# Minibinder interface review: a bacterial phosphoesterase

The target is a bacterial phosphoesterase.

Target sequence: MKILVISDIHGNASALGAVLEVEQDADHIIFLGDALLSGPQANETMTLLDGLTLDIAIMGNHDEEVLDPAIFQEWPAEWVALNNWIIDQLEPGTADKLKQFSGNGQYELDGLRMYLHHGELERGKPAALPNAADNTFAELDPGNDTDLVLFGHTHVQFQRQVAGRTYINPGSIGQPRCGRLHACYGVFLDGVYEPRQITYDPAPWLDALDNITPLKDLPDFHKWLREGLLNGYGIGEREPWTQFAAEGYC

Starting binder: RRLRSIRGPDGERYDELEEELAEALEEAEEEGPSFSIVMRFIEAADEMLDIARDHGAEVPELRGLAWNAFDSDGSFSLEAAKEVKERLRALR

Folding the sequences together gives this model.
């Protein structure tokens, strides 16, 4: 029994497609959220997801933003322009498909009992990163009575043991943050977890980024997005990401 | 561990960076945030955290808090960013 665990695609169909090609024999798929924003291949990503049976799909914060764009209208203007443009390009019915995603909570899949959380915690509180305190991880699974927690959002592939529970982040399919241009994900093989990474061809993603109309007037932001993918530092080559890279995280 | 003082040239640099944070936040409040404002805030906060760590004043959860206030996934909270600034000032 093979369960594919993927998260944080962010509109990178090139990365998702590469993972799906090498993991074709998966019996089940768990998706932990953040499908489309703010990547240049949002429609292509949705087409790939439509071709799958997602046994469990969790709503991420960026999926909510597609459903309610008012959420990001006070963000930095360049991200607002990018997100508005991407949403305007989405195929009709995309929002209805995202509405089918489930909430955080307890799930069972083929005898494996787990708590799933997208990973976003309250603003102004620490994020669930490899160096976070134990009580940060405990905020991911309130009321959980299982030994296994899967989460995403922070885009670092790691595991943490807290109070007898195993917390697993499979990393990001589409926006790695620890210095490697990889698609990061995980698998359960007969109930045993294995983190995985693969390389892929970023050229189609780069071509799609170059075709985003508002970025033509925003060359510094365009360069930031392009370099972020290519260098594997999706939100900048800086701490804590450079420290995590030095420690061997993906 | 309660090493509170960042002395010498690093203390002067820390104070300069706090002013840079304050200017970025004031500009964001008056004009709205932009990519350049967010990058100025992030870079200043990042250097302040490095200085604080070098002086034994780092609080590990503060890096996670700073990330949640102004990460580059588009999410930015002026209120959270002001809290980060006050937390960084307290490490001085």
């Amino acid at each position: 029994m093979k369960i594919l665990v993927i998260s944080d695609i962010h509109g990178n169909a090139s990365a998702l497609g590469a993972v799906l090609e090498v993991e074709q024999d998966a019996d089940h798929i768990i998706f932990l959220g953040d499908a489309l924003l703010s990547g240049p291949q949002a429609n292509e990503t949705m087409t790939l997801l439509d071709g799958l049976t997602l046994d469990i799909a969790i709503m991420g914060n960026h999926d909510e933003e597609v459903l309610d764009p008012a959420i990001f209208q006070e963000w930095p203007a360049e991200w607002v322009a990018l997100n508005n443009w991407i949403i305007d390009q989405l195929e009709p019915g995309t929002a209805d498909k995202l509405k089918q995603f489930s909430g955080n909570g307890q799930y069972e899949l083929d005898g494996l009992r787990m708590y799933l959380h997208h990973g976003e915690l309250e603003r102004g509180k620490p994020a669930a990163l490899p160096n976070a305190a134990d009580n940060t991880f405990a905020e991911l699974d309130p009321g959980n009575d299982t030994d296994l927690v899967l989460f995403g959002h922070t885009h670092v592939q790691f595991q943490r043991q807290v109070a007898g529970r195993t917390y697993i982040n499979p990393g990001s399919i589409g926006q790695p943050r620890c210095g490697r241009l990889h698609a990061c994900y995980g698998v359960f093989l007969d109930g045993v977890y294995e983190p995985r990474q693969i390389t892929y061809d970023p050229a189609p993603w780069l071509d799609a980024l170059d075709n985003i109309t508002p970025l033509k007037d925003l060359p510094d932001f365009h360069k930031w997005l392009r370099e972020g993918l290519l260098n594997g530092y999706g939100i900048g080559e800086r701490e804590p990401w450079t420290q995590f890279a030095a420690e061997g995280y993906c | 561990r309660r090493l509170r003082s960042i002395r010498g040239p690093d203390g002067e640099r820390y104070d300069e960076l706090e002013e840079e944070l304050a200017e970025a936040l004031e500009e964001a409040e008056e004009e709205g945030p932009s990519f350049s404002i967010v990058m100025r805030f992030i870079e200043a906060a990042d250097e302040m955290l490095d200085i604080a760590r070098d002086h034994g004043a780092e609080v590990p959860e503060l890096r996670g808090l700073a990330w949640n206030a102004f990460d580059s996934d588009g999410s930015f909270s002026l209120e959270a960013a002001k809290e980060v600034k006050e937390r960084l000032r307290a490490l001085r």

Every structure and binding outcome below was predicted, not measured.

## Helices 2 and 3 and the adjoining loop

Trial 1 made W67A in binder helix 3, where the tryptophan lay against target A127, H153, T154, I235 and W241. The modelled interface deteriorated sharply from the baseline, the best design so far. The variant could not be placed reliably, probably because alanine gave up a broad contact surface and offered nothing in exchange.

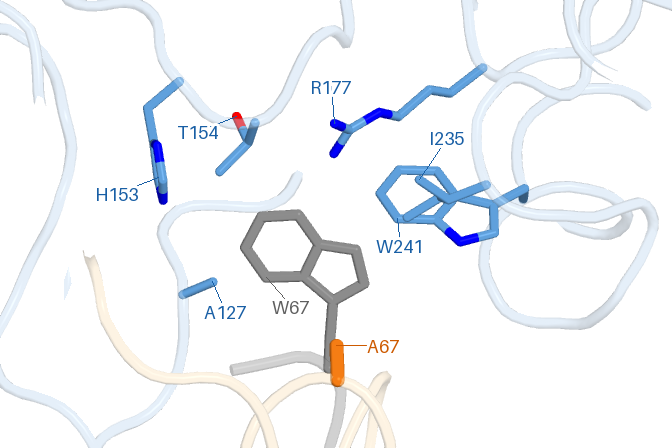
W67A near target A127, H153, T154, I235 and W241, with the old side chain gray, the new one orange and target residues blue. In every panel, a dashed line is a polar contact in that particular model; the text follows the consensus of the predictions, so the two can differ.

Trial 2 tested F35D in helix 2. The phenylalanine nestled among target E78, W79, D220, F221 and W224, and its backbone hydrogen-bonded to E78. A large predicted loss followed, with no dependable binding mode. Aspartate likely suited neither the aromatic lining nor the nearby acids.

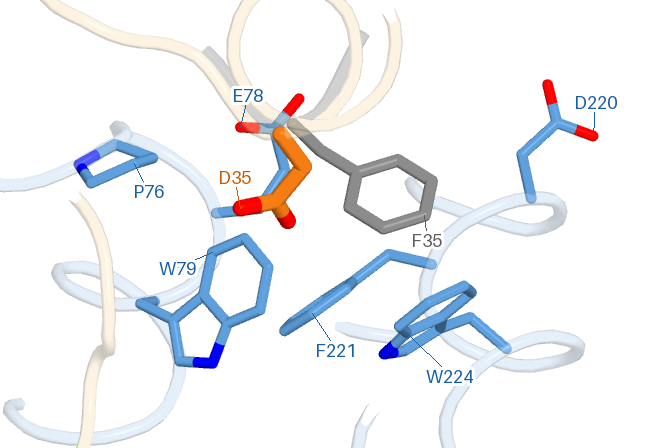
F35D among target E78, W79, D220, F221 and W224.

Trial 3, N68Y, replaced a helix 3 asparagine that hydrogen-bonded to the backbone of target K125 and, through its own backbone, to R123. Predicted affinity fell steeply, and the binder's position became uncertain. Tyrosine probably could not reproduce the short amide's bond to the target loop.

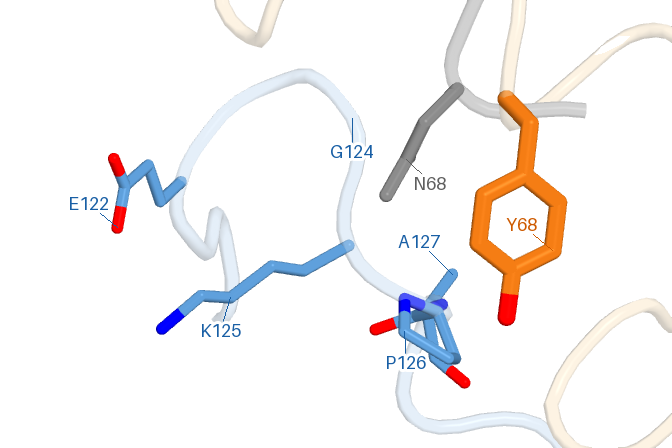
N68Y beside target E122, G124, K125 and P126.

Trial 4 combined E61S/S72E. In helix 3, E61 rested on target P126, while S72, in the following loop, touched W224 and I235 and bonded through its backbone to W79. The pair was predicted to diminish binding greatly, and no convincing complex emerged. A longer, charged residue at 72 may have been hard to accommodate, but the replacements were not tested separately.

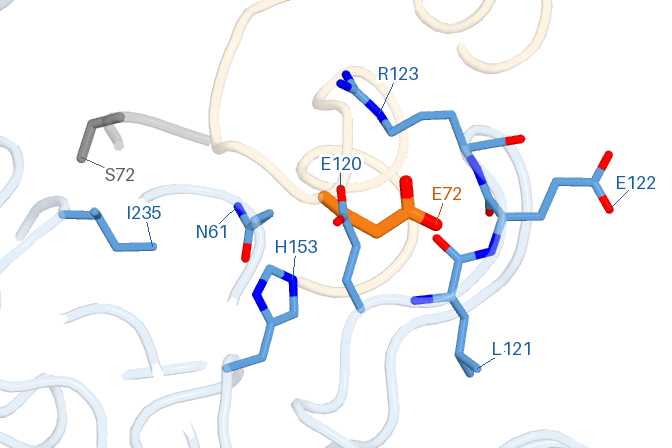
S72E near target N61, L121, R123, H153 and I235.

Trial 5 tried F35L at the phenylalanine held by target W79, F221 and W224. Predicted affinity decreased greatly, leaving the binding mode unresolved. Leucine kept the hydrophobic character, so the site seemed to need the ring's size or flat shape as well.

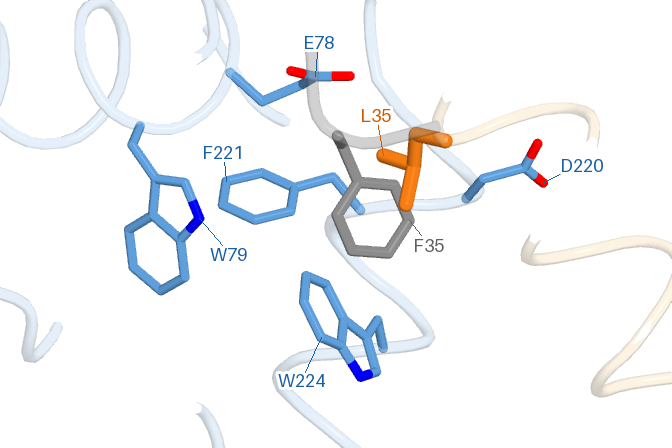
F35L among target E78, W79, D220, F221 and W224.

Trial 6, E61D, shortened the glutamate that leaned on target P126. This brought a large predicted loss and no trustworthy placement. The charge was unchanged, so reach or aspartate's poorer helix propensity may have mattered, although so modest a contact hardly explained the size of the effect.

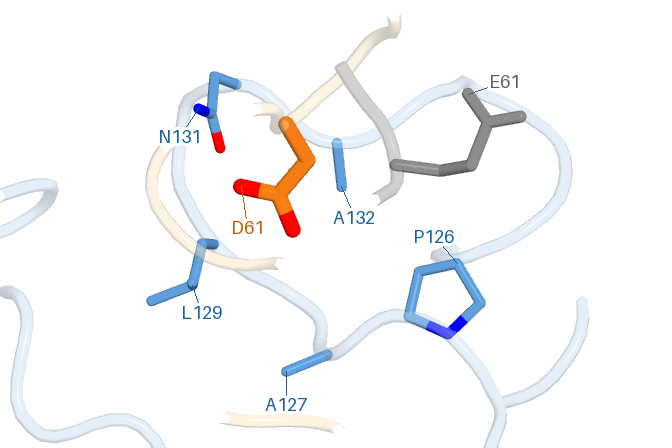
E61D near target P126, A127, L129 and N131.

Trial 7 put N68E at the asparagine bonded to target R123 and K125. The modelled interface deteriorated severely, again without a settled arrangement. Glutamate is longer and cannot donate a side-chain hydrogen bond, so, like tyrosine, it probably failed to match the target backbone. The starting design remained the baseline.

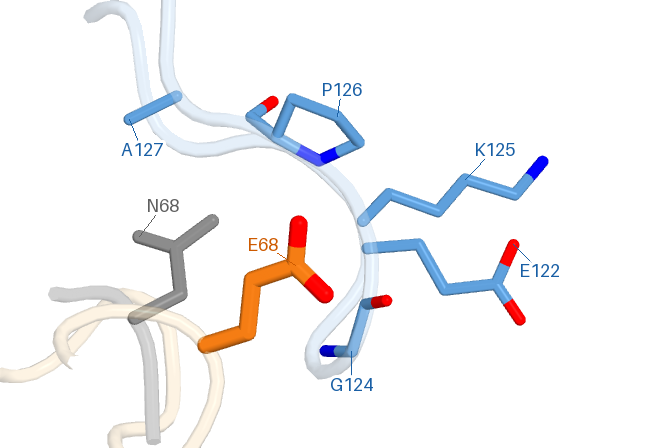
N68E beside target E122, G124, K125 and P126.

## The binder loops at positions 34 and 73

Trial 8 introduced S34T in the loop before helix 2, where serine only grazed target P76, A77 and E78. Predicted affinity rose, and the variant became the baseline. Threonine made the same faint contacts, while binder D71 gained a contact with target R123 and binder L65 lost one with G124. These shifts did not clearly explain the gain.

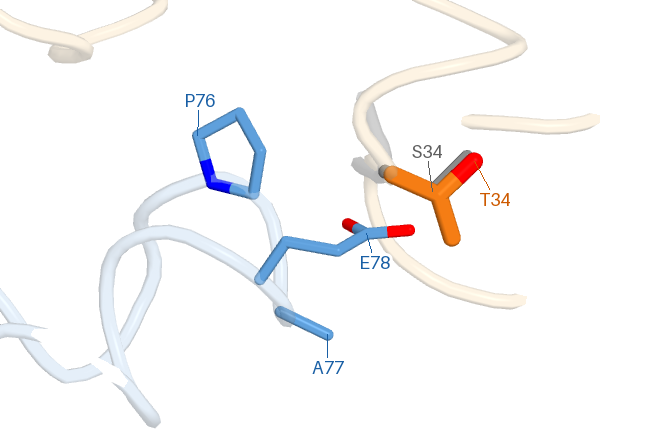
S34T next to target P76, A77 and E78.

Trial 9 made D73N in the loop after helix 3. In this baseline, the aspartate hydrogen-bonded to target H10 and H62, bonded through its backbone to W79 and formed a salt bridge with R177, but also sat near the like charge of target D34. The modelled interface improved, and the replacement was kept.

Asparagine bonded to target H10, Q175 and the S38 backbone while still touching H62. Binder S72 regained its backbone bond to W79, and the two contact shifts of trial 8 reversed. Removing repulsion and adding a hydrogen-bond donor probably outweighed the lost salt bridge.

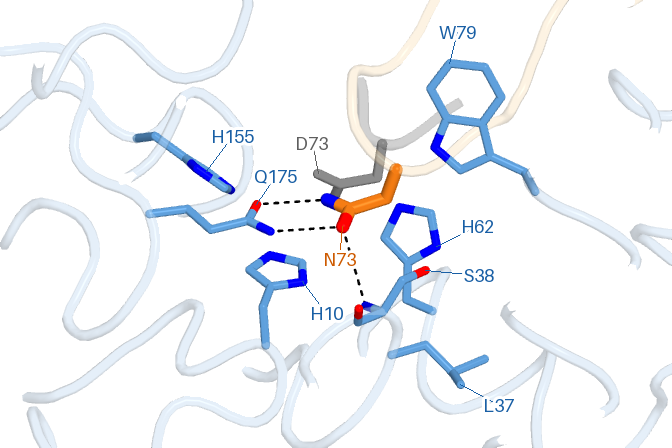
D73N among target H10, S38, H62 and Q175.

Trial 10 followed with N73H, exchanging the amide that bonded to target H10, Q175 and S38. Predicted affinity decreased, so asparagine stayed. Histidine bonded to H10, H62 and Q175, but the link to the S38 backbone disappeared, as did that between binder S72 and target W79. The bulkier ring may have nudged the loop out of position.

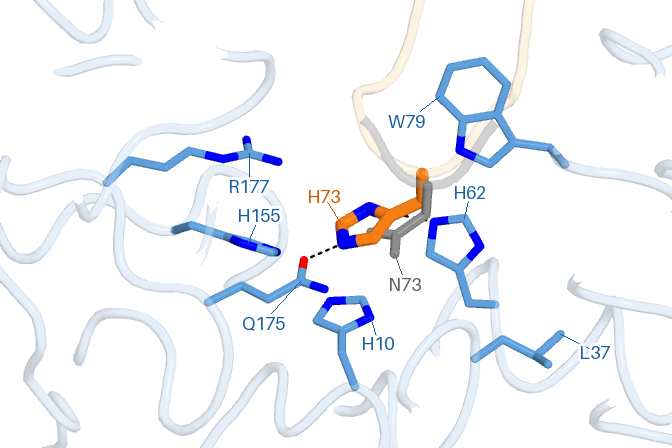
N73H among target H10, H62, Q175 and R177.

## Helix 3 and its neighbours

Trial 11 paired P60D/W67E in helix 3. P60 had no consistent target contact, whereas W67 lay against target A127, T154, I235 and W241. The result was a predicted gain, and both replacements entered the baseline.

E67 formed a salt bridge with target R238, hydrogen-bonded to W241 and touched P240, while D60 merely brushed N131. Binder N73 engaged target S38 more closely, and binder D50 no longer sat near the like-charged E239. Glutamate plausibly traded the ring's surface for polar interactions that alanine could not supply. Removing proline may also have altered the helix, so neither replacement could take the credit alone.

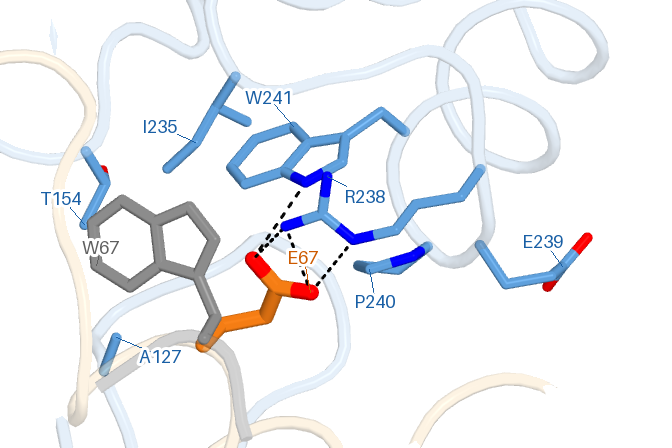
W67E near target I235, R238, P240 and W241.

Trial 12 tested S75T in the loop after helix 3, where serine touched target W75 and hydrogen-bonded to R123. Predicted affinity dropped sharply. Threonine touched both residues but lost the hydrogen bond. Binder A69 also lost its backbone bond to R123, and binder F35 and F70 lost contact with D220 and I235, respectively. The added methyl may have disturbed the arrangement around R123, which a new contact between binder E67 and target L129 did not offset.

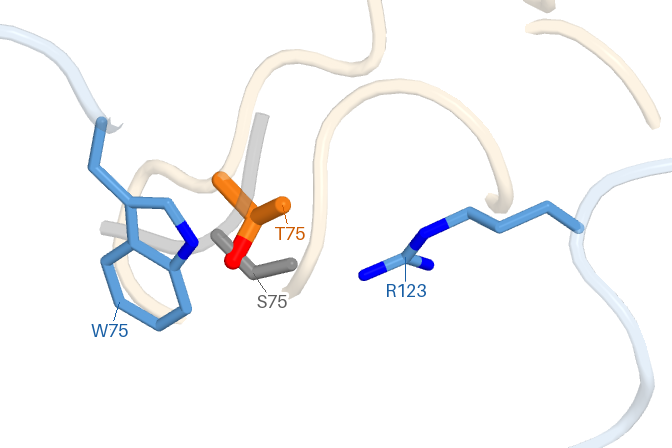
S75T beside target W75 and R123.

Trial 13, R63W, replaced a helix 3 arginine that now rested on target E239 and P240 without its original salt bridge. Predicted affinity was essentially unchanged, and the baseline was retained. Tryptophan covered the same residues, suggesting that positive charge was dispensable here. Binder R53 and D60 gained hydrogen bonds to target Q243 and N131, respectively, while binder D46 lost contact with R238.

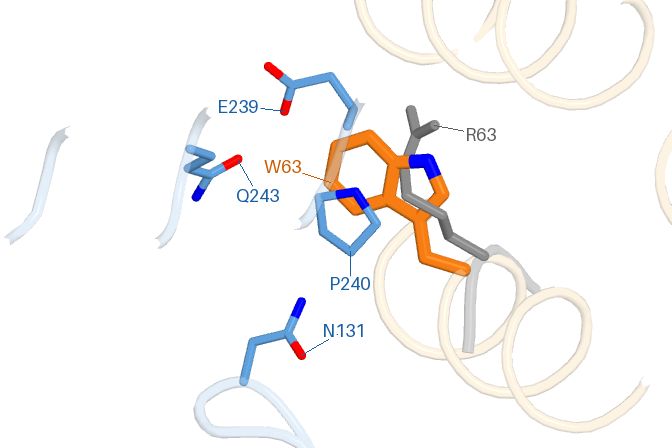
R63W near target N131, E239, P240 and Q243.

Trial 14 combined M39I/N68V. M39 in helix 2 touched target W224, while N68 now bonded to the E122 and K125 backbones, bonded through its own backbone to R123 and touched A127. The pair was predicted to diminish binding and was dropped.

I39 still met W224, but V68 only skimmed G124 and K125. Binder A69, F70 and D71 lost their respective links to target R123, I235 and H62. Losing the amide was the likelier cause, given the earlier replacements at 68, though M39I could have contributed.

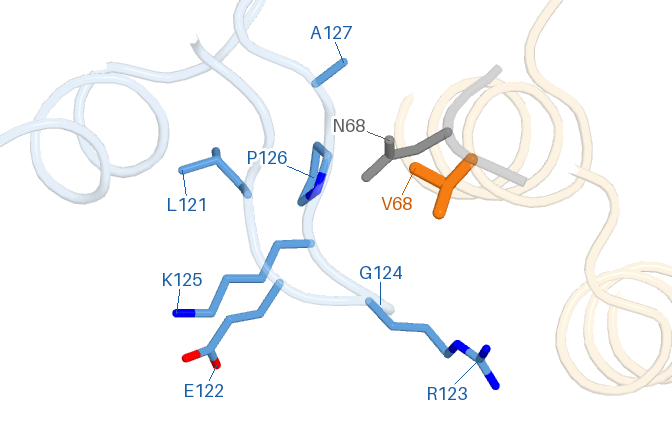
N68V along the target loop from L121 to A127.

Trial 15 tried R63K at the arginine lying over target E239 and P240. A large predicted loss resulted, and the binder could not be positioned with any certainty. Since tryptophan was tolerated and lysine was not, a broad, flat side-chain end may have mattered more than charge.

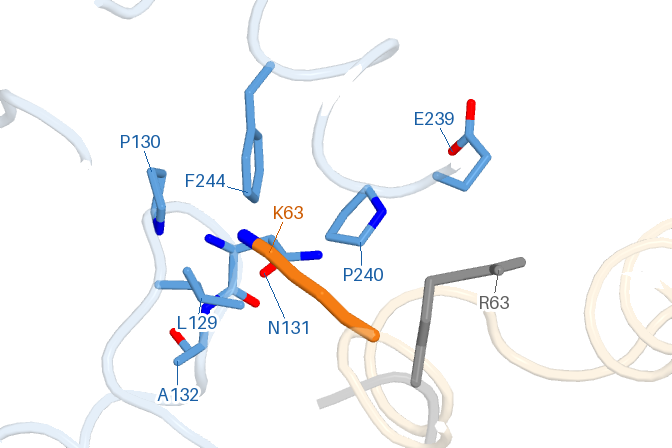
R63K near target N131, E239, P240 and F244.

## The face of helix 2

Trial 16 placed F35R at the phenylalanine surrounded by target E78, W79, D220, F221 and W224. The modelled interface deteriorated drastically, with no credible bound arrangement. Despite the nearby acids, arginine apparently could not stand in for the ring any more than aspartate or leucine could.

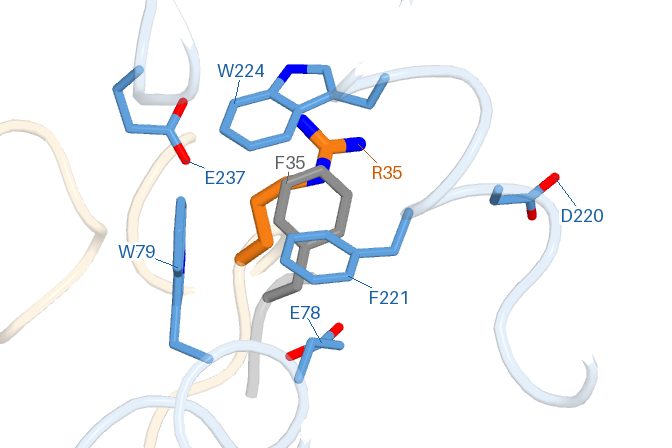
F35R among target E78, W79, D220, F221 and W224.

Trial 17 made I42Q, replacing an isoleucine that pressed against target R238. Predicted affinity fell, and the baseline stood. Glutamine scarcely reached R238, binder F35 lost contact with W79 and D220, and binder A69 lost its bond to R123. The branched hydrophobic side chain had probably helped seat helix 2.

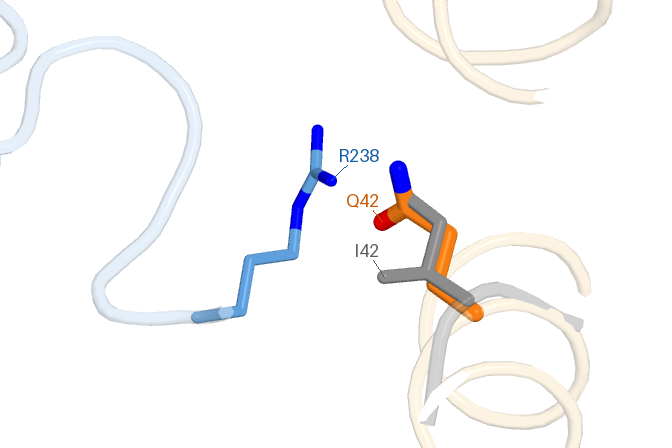
I42Q beside target R238.

## What the target favors

The best design came from trial 11 and carried S34T/P60D/W67E/D73N. Its interface was modelled with confidence and represented a large predicted gain over the start.

Final binder: RRLRSIRGPDGERYDELEEELAEALEEAEEEGPTFSIVMRFIEAADEMLDIARDHGAEVDELRGLAENAFDSNGSFSLEAAKEVKERLRALR

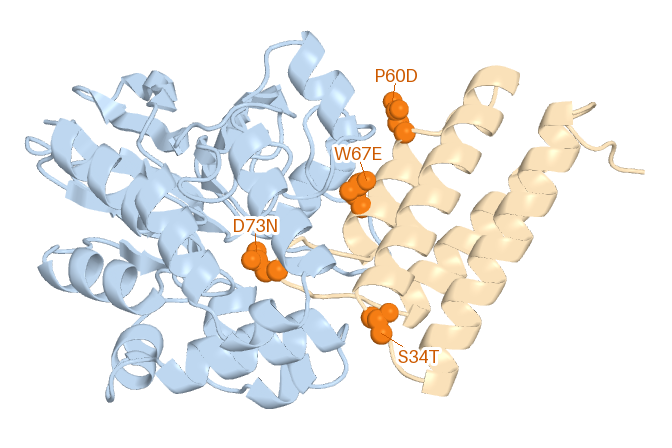
The final complex, with the target pale blue, the binder pale orange and side chains differing from the start as orange spheres.

The predictions favor phenylalanine at binder position 35, against target W79, F221 and W224, and a hydrophobic residue such as isoleucine at 42, against R238. They favor compact polar side chains in and just after helix 3: N68 for the target's E122 and K125 backbones, N73 for H10, S38 and Q175, and S75 for R123. Over target E239 and P240, binder position 63 appears to need a broad side chain, either arginine or tryptophan. Glutamate at 67, facing R238 and W241, is supported only together with D60, and T34 is favored without a clear structural reason.

The models argue against alanine at 67, aspartate or histidine in place of N73, and any of the tested replacements at 35 or 68. They also caution against assuming that a conservative change is safe, since F35L, E61D, R63K and S75T each brought a large predicted loss.